Variants of a minibinder against a Caldivirga winged helix-turn-helix transcriptional regulator

The target is a winged helix-turn-helix transcriptional regulator from Caldivirga, possibly a single domain of it.

Target sequence: MSILRAVIENNGLTLYRLSRITGLAFSTVFKKTRKLSSRGIIVISKNGKCNSYSATVLGLIICLAKSCLDKEYVAFKLLKVMSASGVGDINELIKVLKAAASLATIRDV

Starting binder sequence: SLKMIIETQEEVFKKNKDDEETVYKFIIFNIQLAVILSKLFGAMSKESKKILKDFYKKALLKYVKNKDKYKKEFKEELKKL

All structures and binding effects here are computed, and it would take experiments to confirm them.

1. F26->N, in binder helix 2, is predicted to be strongly beneficial. The phenylalanine lies against the target loop at G86, V87 and G88, whereas the asparagine hydrogen bonds to the G86 backbone. Binder I5 also picks up target L79. A glycine-rich loop leaves its backbone accessible, so a small polar side chain plausibly suits it better than a bulky ring. This variant becomes the baseline.

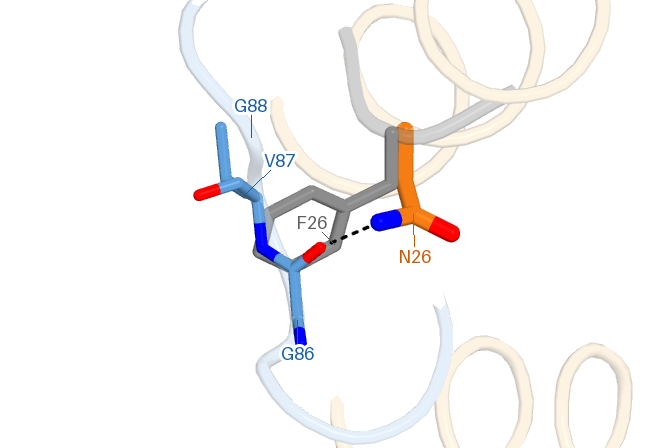
F26->N beside target G86, V87 and G88, with the old side chain in gray, the new one in orange and target residues in blue. Only one of the repeated predictions is pictured each time, with dashes for its possible hydrogen bonds; the discussion ignores those that don't recur across predictions.

2. With Q9->L in helix 1 and F41->V in helix 2, computed binding goes down sharply. Binder position 9 trades a hydrogen bond to target S83 for contact with L79 and K80. F41 reaches target L64, A65 and L97 and makes a backbone hydrogen bond with K71, while the valine only rests against L64 and K71. Either loss could matter, and neither substitution is kept.

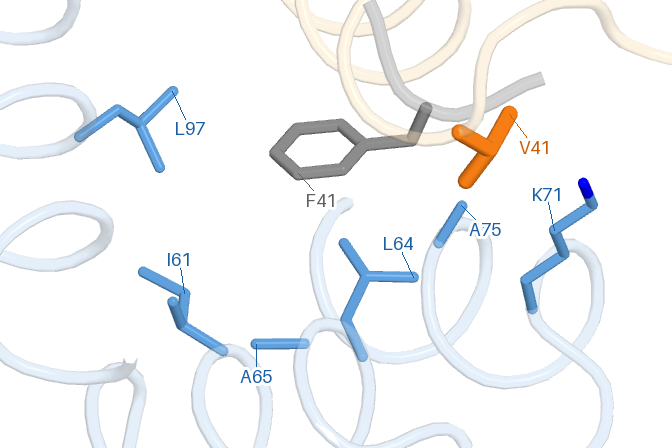
F41->V with target I61, L64, A65, K71, A75 and L97.

3. Q32->V, in helix 2, gives a much poorer predicted binder. The glutamine lies along target I90, but the valine only grazes I90 and L93. The binder also shifts, and its I36 loses target L93. Although valine is more hydrophobic, it is shorter, and reach seems to matter more here. The baseline keeps Q32.

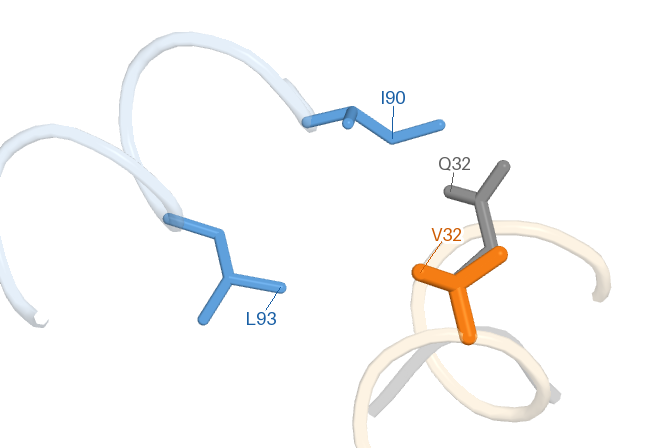
Q32->V next to target I90 and L93.

4. F41->V on its own is predicted to be strongly deleterious. In the baseline the ring sits among target L64, A65 and L97, but with valine the binder cannot be placed reliably, so there are no new contacts to read. This hydrophobic patch probably needs a large side chain. The substitution could account for the drop in variant 2, though that does not show Q9->L to be harmless. F41 stays.

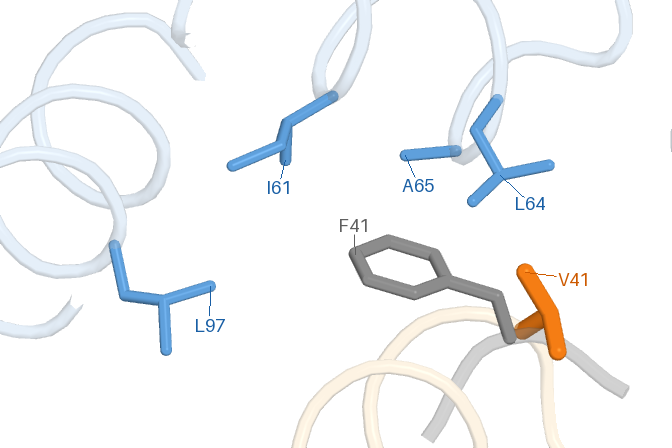
F41->V among target I61, L64, A65 and L97.

5. Combining V12->I in helix 1 with A43->E in the loop after helix 2 sends computed binding far down. Binder V12 contacts target G86 in the baseline, and A43 contacts target K71. The variant has no dependable modelled arrangement, so contacts cannot explain the result. A glutamate near a lysine might look attractive, but this pair gives no sign of a benefit, and both substitutions are dropped.

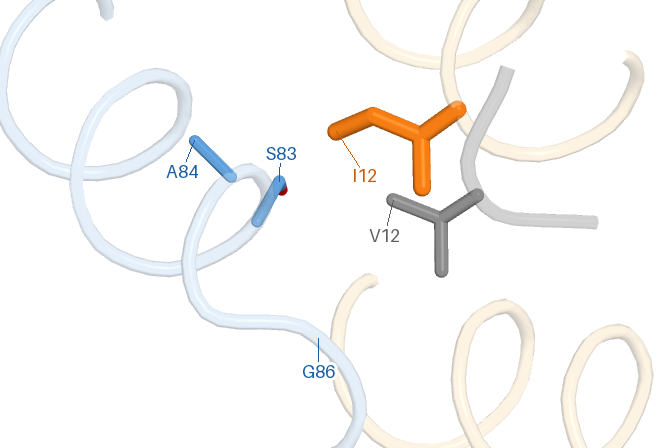
V12->I near target S83, A84 and G86.

6. With I5->V in helix 1 and T22->R in helix 2, computed binding goes up. The valine keeps the isoleucine's contacts with target F76 and L79. The threonine only brushes target V87, and the arginine is similarly marginal at G86 and V87. Elsewhere, binder V12 gains target A84, while Q9 loses its hydrogen bond to target S83. These small changes do not clearly explain the gain or assign it to either substitution. Both enter the baseline.

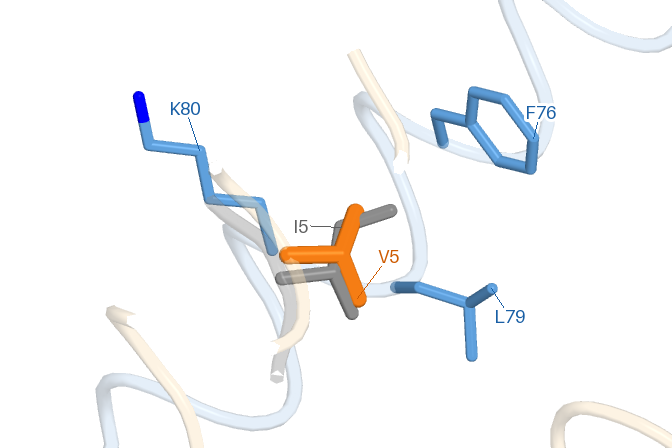
I5->V alongside target F76, L79 and K80.

7. N26->E together with N30->A, both in helix 2, makes a far poorer predicted binder. The glutamate contacts target G86 and V87, with its hydrogen bond going to the V87 backbone instead of G86. The alanine gives up N30's faint contact with target L79 and S83, and binder F29 loses target M82 and D89. Unlike asparagine, a charged glutamate cannot donate a side-chain hydrogen bond, which may suit this loop less well, but N30->A could also be responsible. Both asparagines stay.

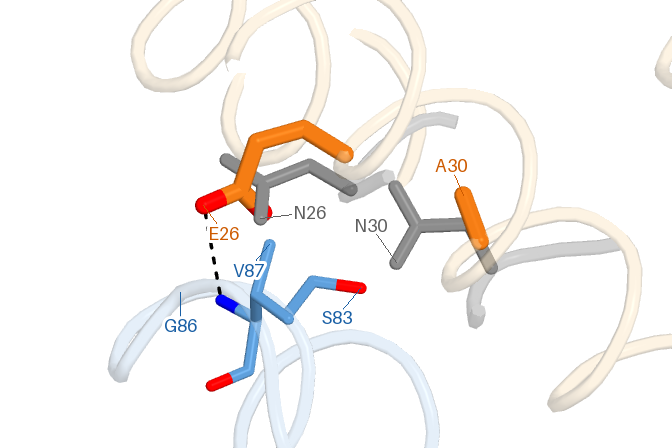
N26->E and N30->A with target S83, G86 and V87.

8. A34->M, in helix 2, is predicted to be neutral. Alanine and methionine alike only skim target L79, suggesting that this position lies at the edge of the interface and has room to spare. Binder Q9 and N30 gain hydrogen bonds to target S83, and F29 gains target L93, without a clear net benefit. The baseline is unchanged.

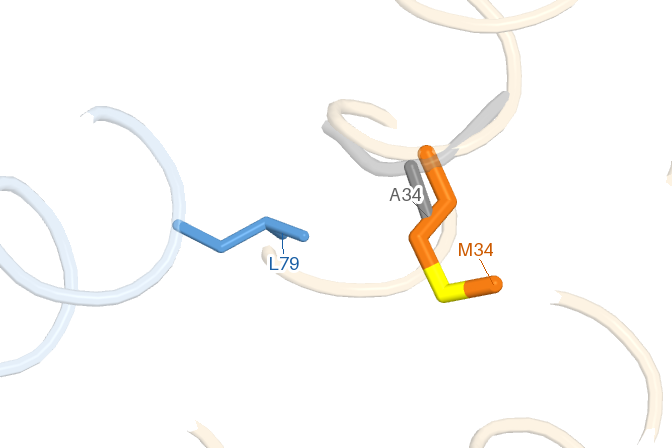
A34->M beside target L79.

9. A34->L plus L40->M, both in helix 2, yields a better predicted binder. L34 remains at the fringe of target L79, and M40 meets target L97 as the leucine did. The new contacts are elsewhere: binder F29 reaches target L93, and binder M44 settles against target F76 and L79. The pair may help the hydrophobic face seat more closely, though neither substitution is tested alone. Both are carried into the baseline.

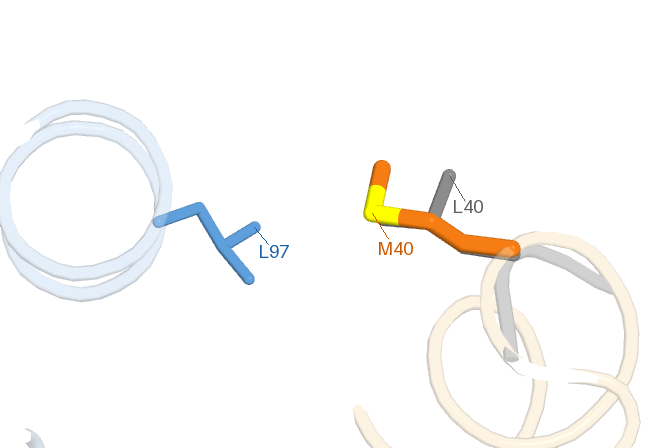
L40->M beside target L97.

10. T8->E in helix 1 with Q32->W in helix 2 is predicted to be deleterious. The threonine sits against target K80 and A84, whereas the glutamate only grazes these and S83, despite having the opposite charge to K80. The tryptophan contacts target I90 just as the glutamine does, so its bulk adds no new partner. Binder V12 also loses target A84. Looser helix 1 packing is one possible cause, and the pair is not kept.

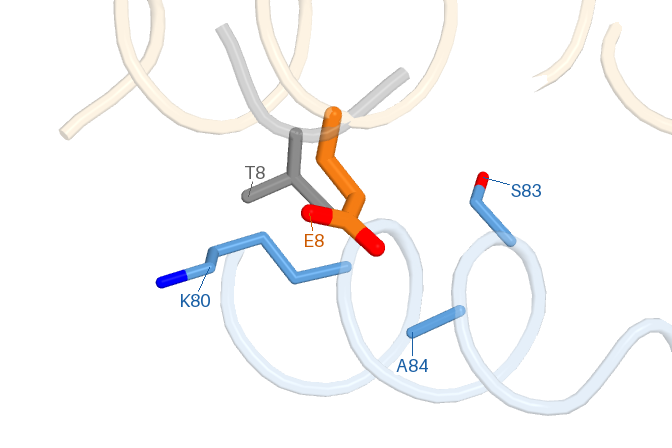
T8->E near target K80, S83 and A84.

11. For V12->L in helix 1 and A43->K in the loop, computed binding goes down steeply. The leucine loses target A84 and scarcely reaches S83. The lysine has no stable partner, whereas A43 touches target K71, and repulsion between like charges may contribute. Binder Q9 and Q32 also lose target S83 and I90, respectively. Along with variant 5, this suggests that at least one of positions 12 and 43 needs to stay small. The baseline stands.

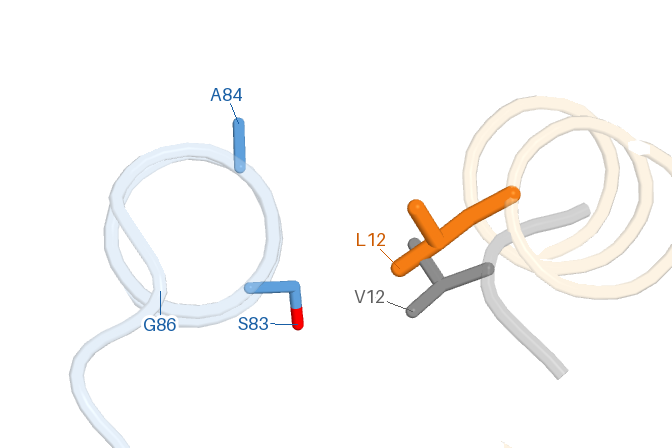
V12->L with target S83, A84 and G86.

12. R22->T and F41->Y, both in helix 2, leave computed binding about level. The tyrosine preserves the contacts with target L64, A65 and L97 and the backbone hydrogen bond with K71. Position 22 loses only a glancing contact with target G86. Unless opposing effects cancel, either aromatic ring serves at 41 and the arginine contributes little. The baseline retains R22 and F41.

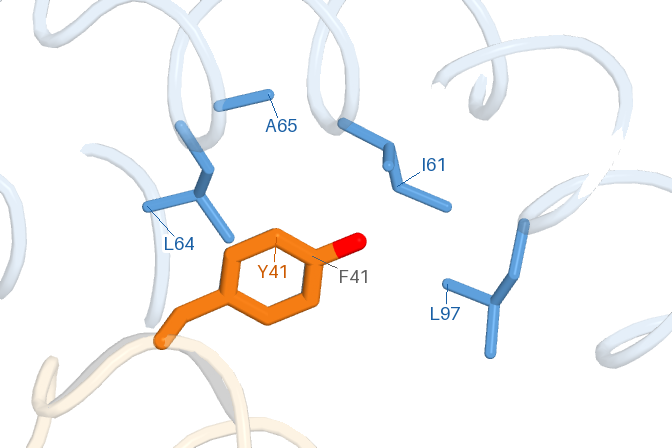
F41->Y among target I61, L64, A65 and L97.

13. F29->K, in helix 2, is a poorer predicted binder. The ring spans target M82, G88, D89, I90 and L93. Of these the lysine keeps only G88, while hydrogen bonding to the backbone of V87 and G88. Those bonds apparently do not repay the lost hydrophobic packing, so the aromatic-to-polar exchange that helps at binder position 26 does not transfer one helical turn along. F29 stays.

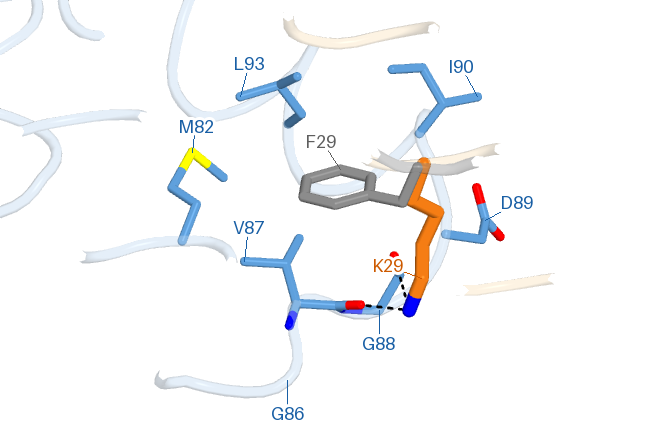
F29->K with target M82, the G86 to D89 loop, I90 and L93.

14. L33->Y with F41->Y, both in helix 2, is predicted to be highly deleterious. L33 rests on target L79 and M82. Y33 adds target L78 and L93 and hydrogen bonds to the backbone of A75 and L79, but Y41 lacks the L97 contact, and binder Q9, V12 and F29 all lose packing. Since F41->Y appears tolerated in variant 12, suspicion falls on the larger residue at 33. Neither is adopted.

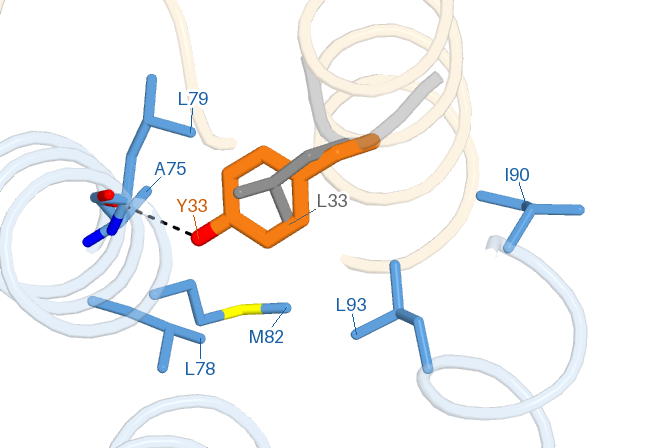
L33->Y amid target A75, L78, L79, M82, I90 and L93.

15. When N26->V and M40->F are combined in helix 2, computed binding goes down. Neither new side chain holds a consistent contact with the target. Valine cannot make the asparagine's hydrogen bond to the target G86 backbone, and the rigid phenylalanine does not reproduce the flexible methionine's contact with target L97. Either loss could explain the decline, and the baseline keeps N26 and M40.

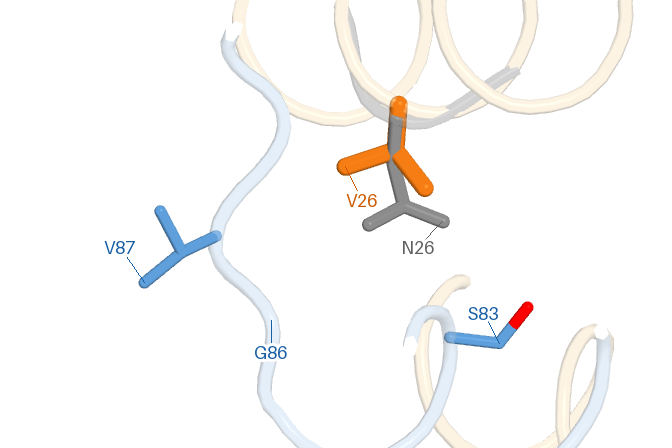
N26->V near target S83, G86 and V87.

16. V5->L, in helix 1, is predicted to be deleterious. Both side chains touch target F76, L79 and K80, so the direct contacts do not explain it. However, binder V12 loses target A84, and binder M44 loses target L79. Valine and the earlier isoleucine both branch close to the backbone, and leucine's different shape may nudge neighboring residues out of place. V5 is retained.

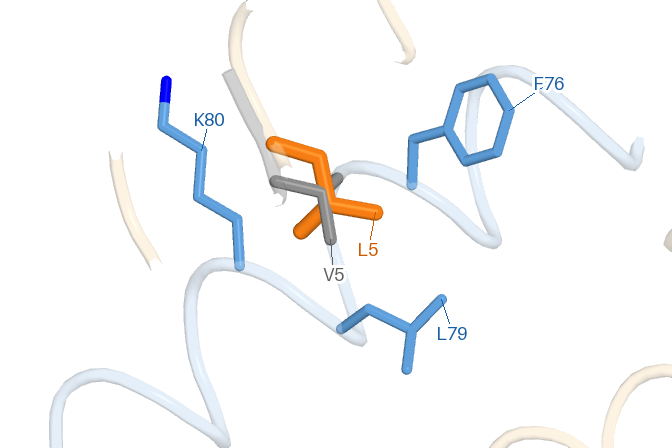
V5->L alongside target F76, L79 and K80.

17. I36->V in helix 2 and M44->V in the following loop are together predicted to be neutral. V36 keeps target L97 but loses L93, which binder L33 now contacts. V44 gives up target F76 and L79 and only brushes E72 and A75. Smaller hydrophobic residues seem tolerable here, perhaps because a neighbor partly compensates. The baseline does not change.

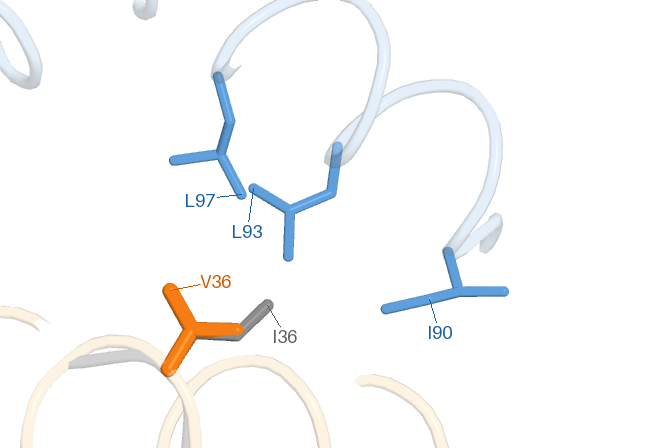
I36->V with target I90, L93 and L97.

18. L33->Y alone produces a much poorer predicted binder. The tyrosine keeps target M82 but exchanges L79 for I90 and L93, while binder F29 loses target M82 and L93. The tyrosine sits differently than in variant 14, yet F29 loses contact both times. The likely reading is that a large ring with a polar tip crowds a hydrophobic site that leucine fits. L33 stays.

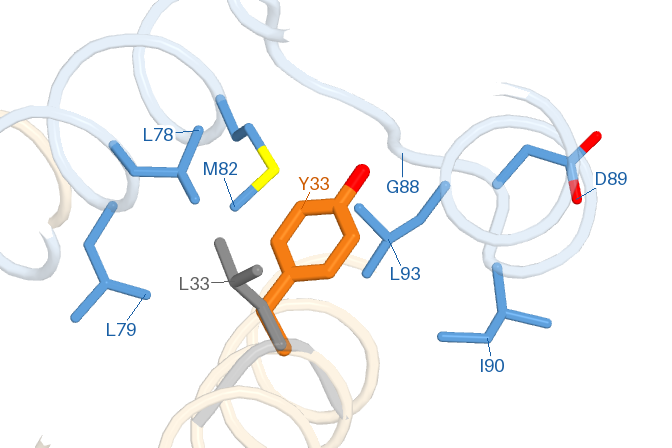
L33->Y with target L78, L79, M82, I90 and L93.

19. With I36->T in helix 2 and M44->W in the loop, computed binding goes down markedly. The threonine replaces firm contact with target L93 and L97 by light touches on I90, I94 and L97. The tryptophan keeps target F76 and L79 and adds A75, which binder L37 loses, and binder F29 loses target M82 and D89. Given the tolerated valines of variant 17, the cause may be polarity at 36, bulk at 44 or both. Neither is kept.

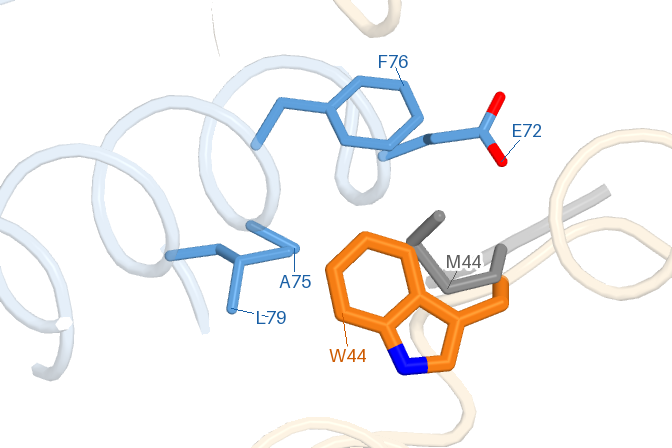
M44->W near target E72, A75, F76 and L79.

The best design overall is variant 9, which carries I5->V, T22->R, F26->N, A34->L and L40->M. It is a far better predicted binder than the start, and its interface is modelled with confidence.

Final binder sequence: SLKMVIETQEEVFKKNKDDEERVYKNIIFNIQLLVILSKMFGAMSKESKKILKDFYKKALLKYVKNKDKYKKEFKEELKKL

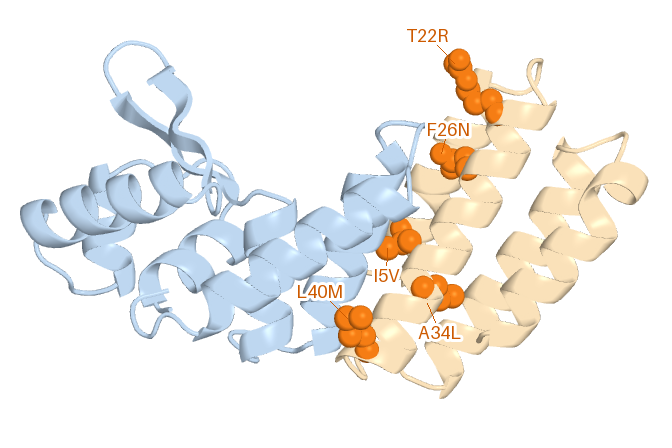
The whole final complex, with the target in pale blue, the binder in pale orange and side chains that differ from the start as orange spheres.

The predictions favor a closely fitted hydrophobic face on binder helix 2. It has phenylalanine at 29 against target M82, I90 and L93, leucine at 33 against L79 and M82, and an aromatic ring at 41 against L64, A65 and L97. Aliphatic residues at binder 36 and 37, methionine at 40 and a glutamine at 32 that reaches target I90 complete it. At the target's G86 loop the preference turns polar, and asparagine at binder 26 gives the clearest gain from a single substitution.

On helix 1, the favored design has compact V5, T8 and V12 along the target stretch from F76 to A84. Binder S45 and S48 hydrogen bond to target E72, though no variant tests them, and positions 22 and 34 look permissive. The predictions argue against valine at 32 or 41, lysine at 29, tyrosine at 33 and leucine at 5. With less certainty, because the substitutions come in pairs, they also discourage larger residues at 12, charge at 8, 26 or 43, polarity at 36 and bulky rings at 40 or 44.